Student: The target is the YlmC/YmxH family sporulation protein from Eubacteriales.

Target sequence: MVRSSELKQMEVVDVTDGKRLGMIKDLEIDLKQGKIISIVVPAPGNFFSLLLKEKVIVIPWDKIVTIGEDVILVNTEGMHISPR

Starting nanobody, numbered sequentially along the chain: QVQLVESGGGLVQPGGRLRLSCAASGFTDTYDILQWYRQSPGTERELVAAIDIEDGETDYGDSVKGRFTISRDNAKTTVYLEMNSLKPEDTATYYCSALQGTNEYWGRGTQVTVSS

Predicted structure:
């Protein structure tokens, strides 16, 4: 049993290159099915991105490879930066 | 194989104008953000301008706001930086950088020199 606050403290790591993507910012939930369908992480800010301040990467649940105690491993192949 | 190729740099007098181009190729899908950075010897790279390739939203560094304009072509494969009212302080190597998801790609740079 995991609370959403505990998920948001986990660090997301991309298995394709080992890059740390940051902490989970939000979850997308299908209310009809009661299922988490995506996790939301901040877009990678490589220091001074003028446009990335409020942008995110939405990672579908089926792209999660492994959920550990403090780390979630994901495969980000083909993903894009999205608003909010 | 992703490539970003800058062009349009050169020598120009103060008050002059240049247009830089960044030609993007090799993406299997479109990229998300294109950015222009600049760097002078002995300094850190400075973010100059950025454009969201899908919706055209732009932003600018304070030092160039009102003088520089970033834009993209209709095919979204070339991004331009129009530089007006150039000052000696704008002298730098200008790099384009593209973001696609978590990936960051860089061009080799083009030199801009503003001098009398």
């Amino acid at each position: 049993m995991v609370r959403s606050s505990e998920l948001k403290q986990m660090e997301v790591v991309d298995v394709t290159d080992g890059k740390r993507l940051g902490m989970i910012k939000d979850l997308e939930i299908d209310l009809k099915q009661g299922k988490i369908i995506s996790i939301v992480v901040p877009a990678p800010g490589n220091f001074f991105s003028l446009l990335l301040k409020e942008k995110v990467i939405v990672i579908p649940w089926d792209k999660i490879v492994t959920i550990g105690e403090d780390v979630i491993l994901v495969n980000t192949e083909g993903m894009h930066i999205s608003p909010r | 194989q992703v490539q970003l190729v800058e062009s349009g740099g050169g020598l120009v007098q103060p008050g002059g104008r240049l247009r830089l181009s960044c030609a993007a190729s090799g993406f299997t899908d479109t990229y998300d953000i294109l950015q222009w950075y600049r760097q002078s010897p002995g300094t850190e790279r400075e973010l100059v301008a950025a454009i969201d390739i899908e919706d055209g939203e732009t932003d600018y560094g304070d030092s160039v706001k009102g003088r520089f304009t970033i834009s993209r072509d209709n095919a979204k494969t070339t991004v331009y930086l129009e530089m007006n009212s150039l000052k000696p302080e704008d002298t730098a190597t200008y790099y384009c950088s593209a973001l696609q998801g978590t990936n960051e790609y860089w061009g080799r740079g083009t030199q801009v020199t503003v001098s009398s």

Tutor: The structures and binding changes all come from a model's prediction of each variant's interface, not from measurement.

Student: The first trial gives the binder T28P+E57K+Q100Y, one mutation in each CDR. What happens?

Tutor: Affinity is expected to stay about the same, so the starting design is kept. Lys57 forfeits Glu57's salt bridge to target Lys55, while Tyr100 gains closer contact with target His80. Binder position 28 has no steady partner either way. The loss and gain may cancel.

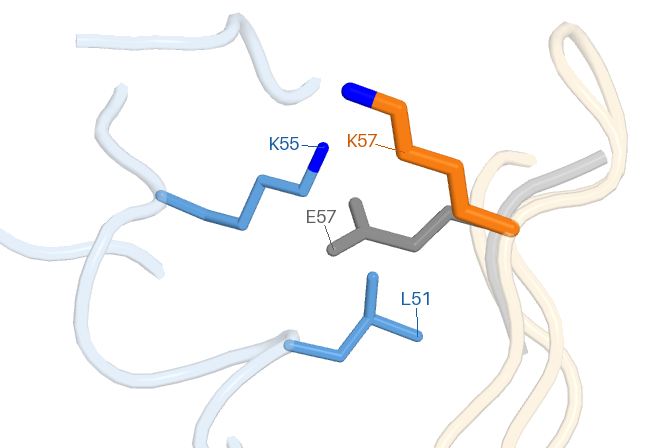
E57K is shown with the old side chain in gray, the new one in orange, and target Leu51 and Lys55 in blue. These views use one predicted model apiece and draw its polar contacts as dashes; some don't hold up in repeat predictions, and the text doesn't count them.

Student: What about T30S+E57R+T102I, again across all three CDRs?

Tutor: That is expected to reduce affinity, and the binder cannot be placed reliably. Arginine would put a positive charge near target Lys55, and isoleucine lacks the hydroxyl with which Thr102 can hydrogen-bond to target Asp14 and Thr76. Binder Thr30 only grazes target His80, but no single mutation can be blamed.

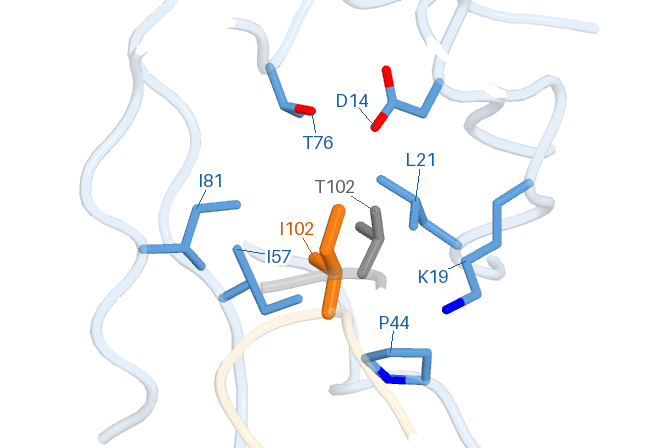
T102I is shown among target Asp14, Lys19, Leu21 and Thr76.

Student: And D32V+D59E, in CDR1 and CDR2?

Tutor: Reduced affinity is predicted, with no dependable binding geometry. Binder Asp32 hydrogen-bonds to target His80 and the Ile81 backbone, which a valine side chain cannot do. Lengthening binder Asp59, which rests against target Leu50, may also contribute.

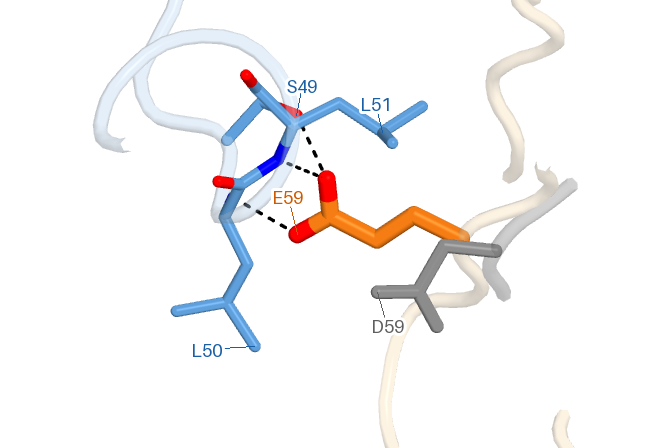
D59E appears beside target Ser49, Leu50 and Leu51.

Student: How does D32E+D59E fare?

Tutor: This pair is also expected to reduce affinity, and its placement is uncertain. Both charges survive, so the extra length may fit poorly near target His80, Leu50 or both. Since this trial shares D59E with the previous one, neither isolates binder position 32.

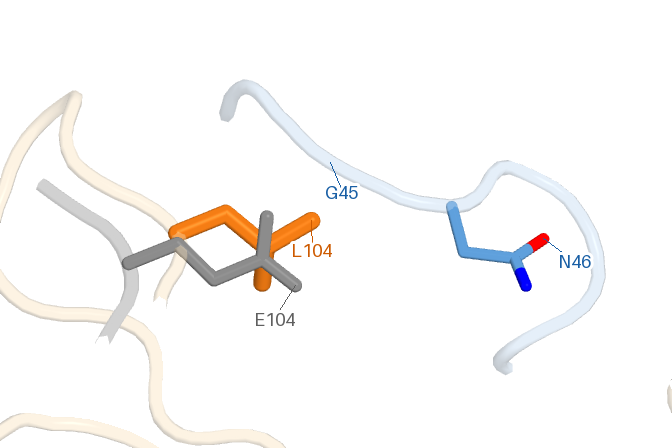
D59E is shown near target Leu50 and Leu51, with the variant laid onto the earlier design's pose.

Student: What does E104L do, alone in CDR3?

Tutor: It is predicted to reduce affinity. Binder Glu104 has no consistent target partner, and the variant yields no trustworthy complex, so the contacts don't explain this result.

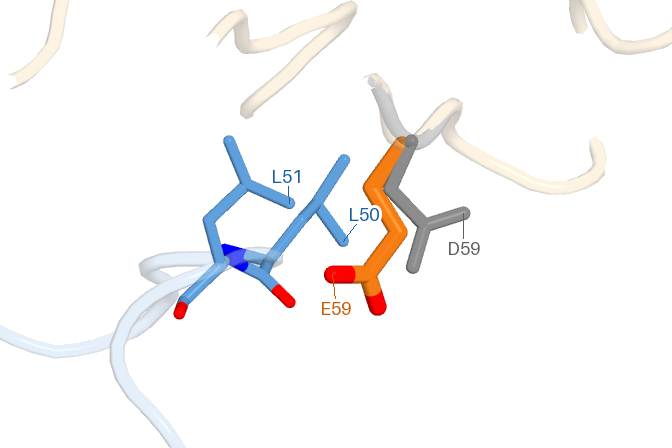
E104L is drawn with target Gly45 and Asn46.

Student: Next is A50V+D59G, both in CDR2.

Tutor: Together they are expected to enhance affinity greatly, and this becomes the best design so far. Ala50 reaches only target Leu51, whereas the branched Val50 meets target Phe47, Leu50 and Leu51. Gly59 removes a carboxylate from beside this hydrophobic loop and only brushes it. The loop plausibly settles against a more nonpolar surface. Binder Ile33 and Gln35 also pick up target Phe47, and binder Asp55 gains a salt bridge to target Lys53, although Ile33 leaves target Leu51 and Lys55.

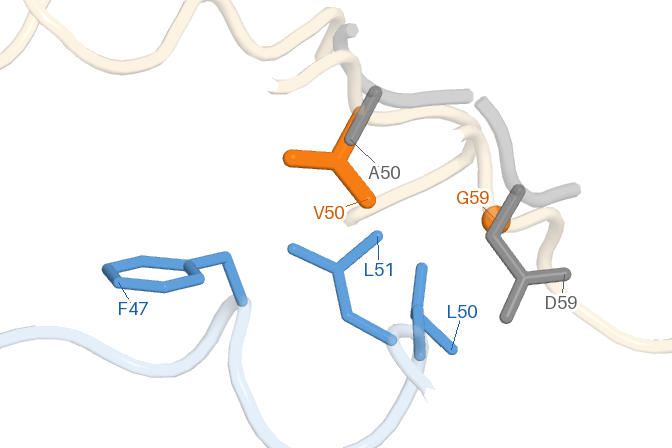
A50V+D59G is shown against target Phe47, Leu50 and Leu51.

Student: On that background, what comes of V50I+T58I+T102Q, in CDR2 and CDR3?

Tutor: A large reduction in affinity is expected, without a reliable pose. Isoleucine may crowd the target loop that Val50 fits, and glutamine may not reproduce Thr102's hydrogen bonds to target Asp14 and Thr76. Binder Thr58 only skims that loop. Their separate effects are unknown.

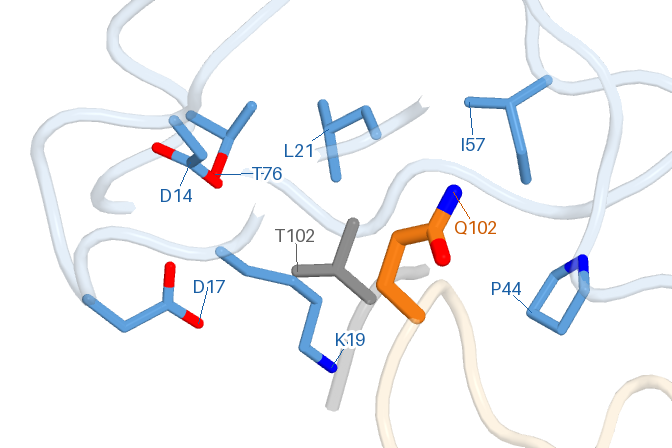
T102Q is drawn with target Asp14, Lys19, Leu21 and Thr76.

Student: And V50I+G59A+G101R, in the same loops?

Tutor: Predicted affinity drops sharply, and the model cannot settle on a complex. Each mutation adds bulk: two near target Leu50 and Leu51, and one where binder Gly101 lies close to target Pro44, Ile57 and Met79 through Ile81. Crowding at either site is a reasonable guess.

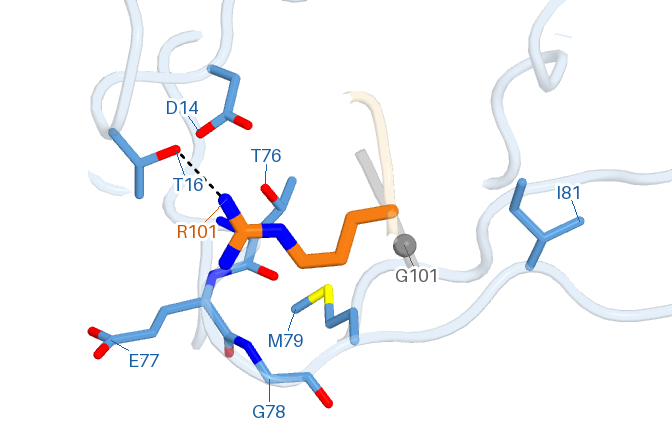
G101R appears with target Thr76, Gly78, Met79 and Ile81.

Student: What if only CDR3 changes, with G101R+T102Q?

Tutor: That too is expected to reduce affinity greatly, leaving the placement unresolved. Two small binder residues become long, polar ones beside target Leu21, Pro44 and Ile57, which may suit neither their shape nor their polarity. Losing glycine could also restrict the loop's backbone.

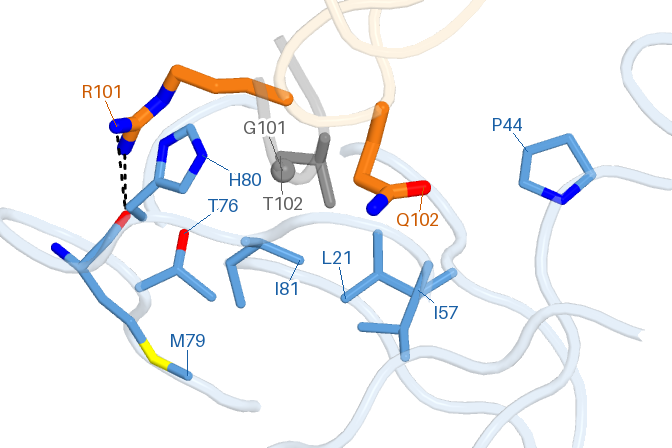
G101R+T102Q is shown among target Leu21, Pro44, Ile57, Thr76 and Met79.

Student: G59D restores the original aspartate in CDR2. What follows?

Tutor: The reversion is expected to reduce affinity. Asp59 makes only glancing contact with target Ser49, Leu50 and Leu51. Meanwhile, binder Ile33 and Gln35 lose target Phe47, and the binder's framework Leu47 loses target Leu50. This isolates a contribution from Gly59, probably through letting its neighbors fit against the loop.

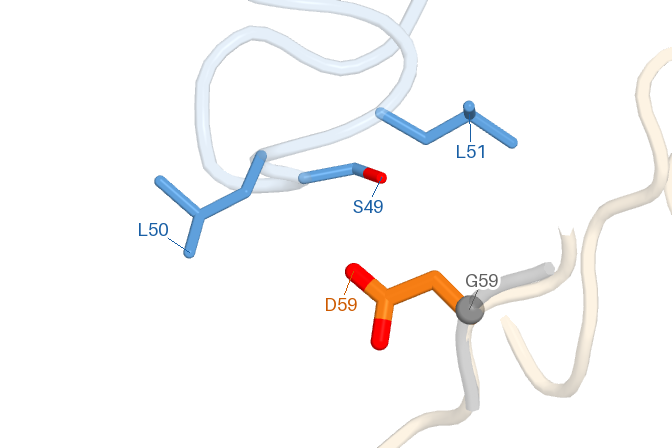
G59D is drawn beside target Ser49, Leu50 and Leu51.

Student: How about E57M+G101N, in CDR2 and CDR3?

Tutor: Affinity is predicted to fall steeply, and no credible pose emerges. In the best design so far, Glu57 forms a salt bridge with target Lys55 and hydrogen-bonds to the backbone of target Leu52 and Lys53. Methionine cannot replace those interactions. Asparagine also fills space that binder Gly101 leaves open, so either mutation could be responsible.

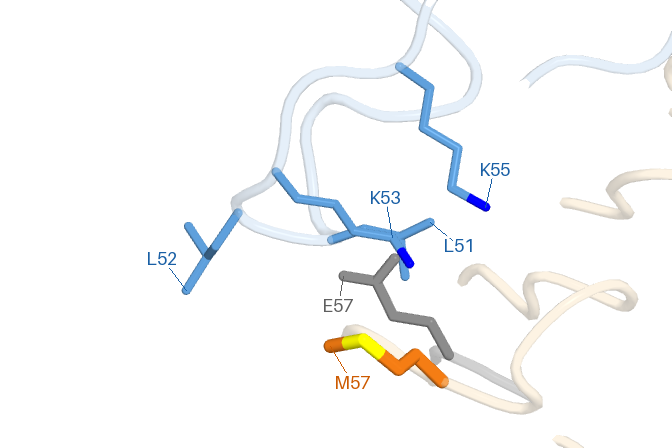
E57M is shown with target Leu51, Leu52, Lys53 and Lys55.

Student: What does T102F do in CDR3?

Tutor: It is expected to enhance affinity and is carried forward. Phe102 gives up threonine's hydrogen bonds to target Asp14 and Thr76 but retains the backbone hydrogen bond to target Lys19. It still lies against target Leu21 and Thr76, and now reaches Val41, Pro44, Ile57, Ile59 and Met79 as well. Filling this largely hydrophobic pocket apparently outweighs the lost polar bonds. The earlier isoleucine is also hydrophobic, but it is smaller and comes with other mutations.

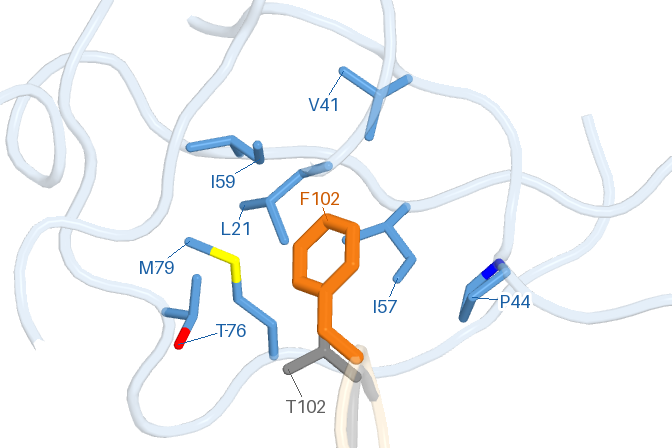
T102F is shown among target Leu21, Val41, Pro44, Ile57, Ile59, Thr76 and Met79.

Student: With Phe102 in place, what about I51M in CDR2?

Tutor: The prediction is reduced affinity. Neither side chain has a steady target contact, yet neighboring binder residues loosen: Ile33 loses its packing with target Ile81, Asp52 with target Lys55, and Glu57 with target Lys53. Binder Ile51 may support the binding loops from behind.

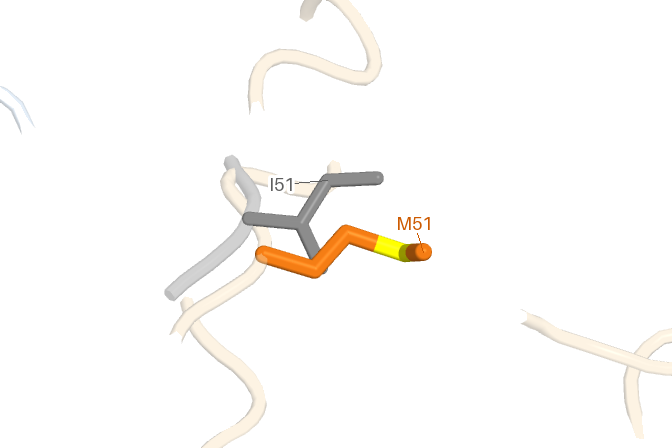
I51M is shown with no target residue close enough to draw.

Student: And returning to alanine in CDR2 with V50A?

Tutor: That is expected to reduce affinity substantially. Ala50 keeps target Leu51 but no longer reaches Phe47 or Leu50, and binder Leu47 also loses target Phe47. New contacts from binder Ile33 and Gln35 evidently don't compensate. As a single mutation, this shows how much the modelled interface depends on valine's two extra methyl groups.

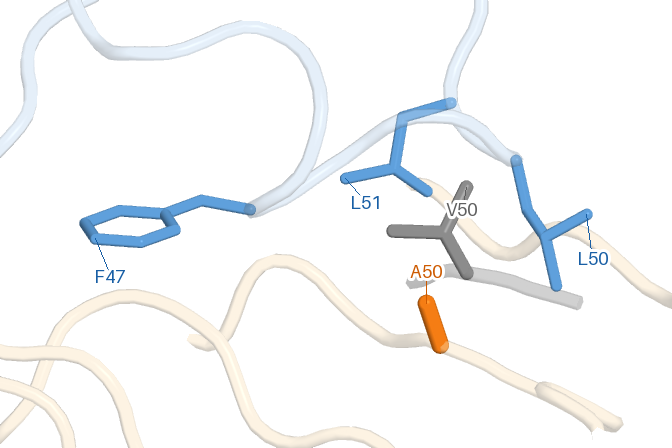
V50A appears against target Phe47, Leu50 and Leu51.

Student: What happens with T30Q in CDR1?

Tutor: Expected affinity is essentially unchanged, and the mutation is not adopted here. Threonine and glutamine both merely brush target His80, suggesting that this edge position tolerates either polar side chain.

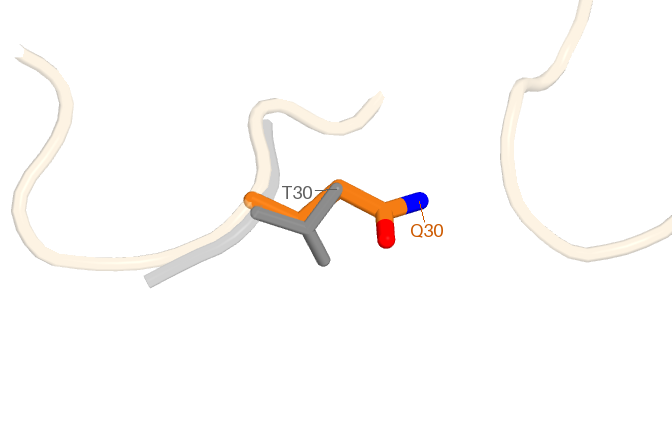
T30Q is drawn without target residues, as none is near enough.

Student: And V50A+T58N, within CDR2?

Tutor: A large loss of affinity is predicted. Ala50 retains only target Leu50, while Asn58, like threonine, just skims target Leu50 and Leu51. Binder Asp32 also slips from target His80 toward Ser82 and Pro83. V50A alone has a similar outcome, so T58N offers no evident rescue.

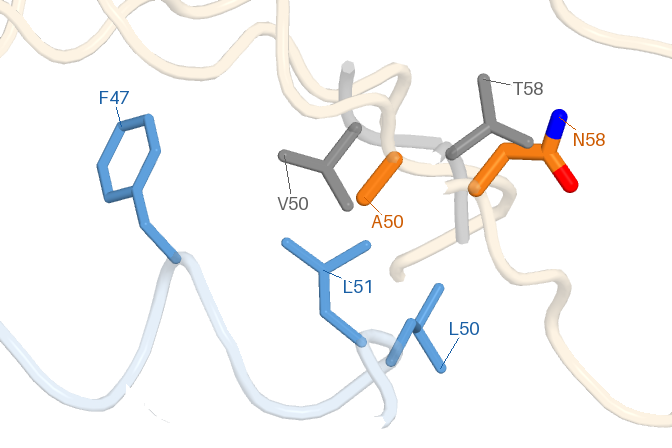
V50A+T58N is shown beside target Phe47, Leu50 and Leu51.

Student: How does T30Q+D52Y+Q100L fare, spanning all three CDRs?

Tutor: It is expected to enhance affinity, and all three join the best design so far. Tyr52 surrenders aspartate's salt bridge to target Lys55 but still lies along that lysine, reaches target Ile81 and Pro83, and hydrogen-bonds to the Ile81 backbone. A ring tipped with a hydroxyl suits this mix of nonpolar surface and exposed backbone. Leu100 sits against target His80, which Gln100 hardly meets, while binder Gln30 remains peripheral.

Elsewhere, binder Asp55 loses a salt bridge to target Lys55, and binder Gly101 a backbone hydrogen bond to target Met79. Because T30Q alone is neutral, the gain probably comes from D52Y, Q100L or both.

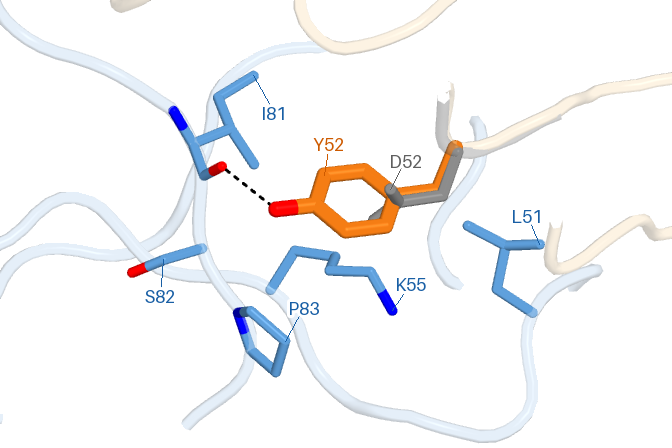
D52Y is drawn with target Leu51, Lys55, Ile81, Ser82 and Pro83.

Student: From there, what does L99Y+G101R do in CDR3?

Tutor: The pair is expected to reduce affinity markedly. Tyr99 keeps target Pro44 and Phe47 but trades Ile81 for Gly45. Arg101 hydrogen-bonds to the backbone of target Thr76 and Met79, yet binder Leu100 loses target His80, and binder Phe102 loses both its bond to target Lys19 and its contact with target Ile59. The added bulk seems to make new contacts at its neighbors' expense.

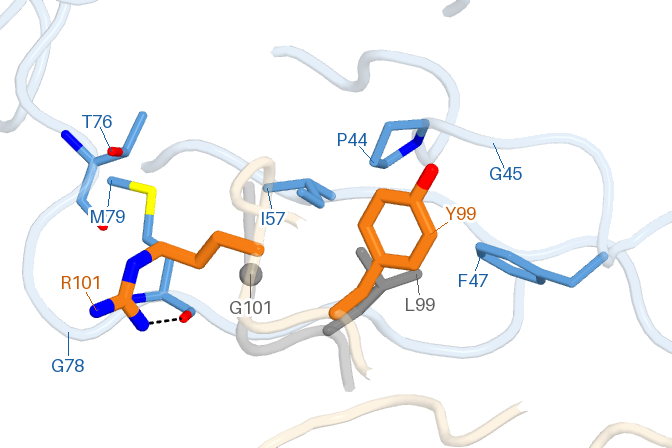
L99Y+G101R appears among target Pro44, Gly45, Phe47, Thr76 and Met79.

Student: What about D29N+I33P+G59R, in CDR1 and CDR2?

Tutor: Much lower affinity is predicted, and the binder shifts on the target. Arg59 engages target Leu51 and Lys53, hydrogen-bonding to the Leu51 backbone. However, Pro33 loses isoleucine's contact with target Phe47, Asn29 drifts from target His80, and binder Asp32 loses its hydrogen bonds to target His80 and Ile81. Proline may distort CDR1, or arginine may push the binder aside.

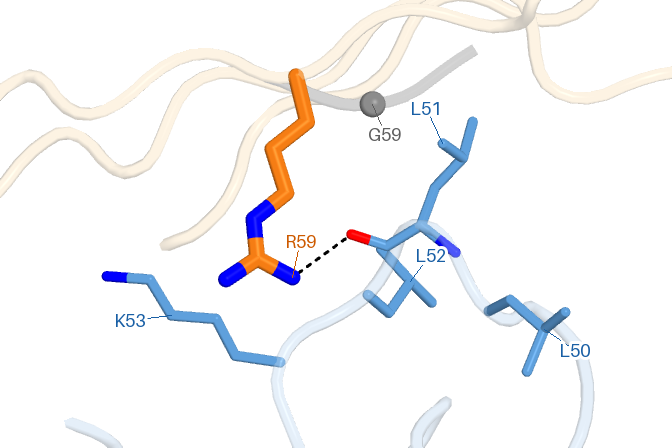
G59R is shown with target Leu50, Leu51, Leu52 and Lys53.

Student: Which design is best overall?

Tutor: The one carrying T30Q+A50V+D52Y+D59G+Q100L+T102F. These mutations together are expected to enhance affinity greatly over the start, and the interface is predicted with confidence.

Final sequence: QVQLVESGGGLVQPGGRLRLSCAASGFTDQYDILQWYRQSPGTERELVAVIYIEDGETGYGDSVKGRFTISRDNAKTTVYLEMNSLKPEDTATYYCSALLGFNEYWGRGTQVTVSS

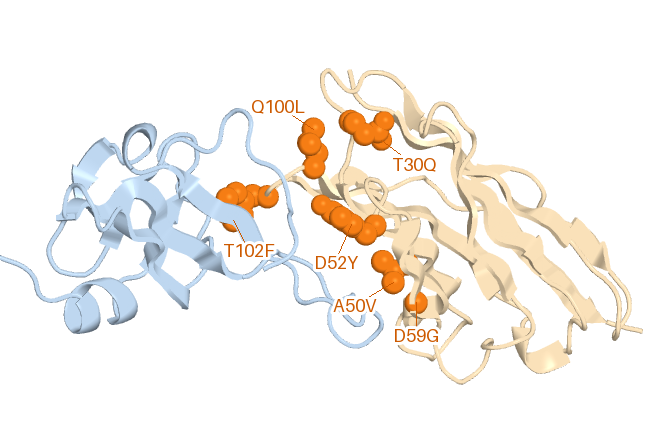
The whole final complex is shown with the target in pale blue, the binder in pale orange, and side chains that differ from the start as orange spheres.

Student: So what does this target want from a binder?

Tutor: The predictions favor well-fitted hydrophobic side chains at two sites. Binder Val50 meets the target loop bearing Phe47, Leu50 and Leu51, flanked by binder Ile33, Leu47 and Leu99, with Gly59 leaving room. Binder Phe102 fills the pocket around target Leu21, Val41, Ile57 and Ile59. Single mutations support the choices at binder positions 50, 59 and 102.

Binder Tyr52 and Leu100 are favored jointly, along the target stretch from His80 to Pro83. Acidic binder residues supply polar anchors, though none is tested alone: Asp32 for target His80 and the Ile81 backbone, Asp55 for target Lys53, and Glu57 for target Lys55 and the nearby backbone.

On the binder, the predictions disfavor alanine at 50, aspartate at 59, and every tested combination that replaces Gly101 or Asp32. They also disfavor I51M and E104L, so even a position without steady target contacts is not necessarily free to change.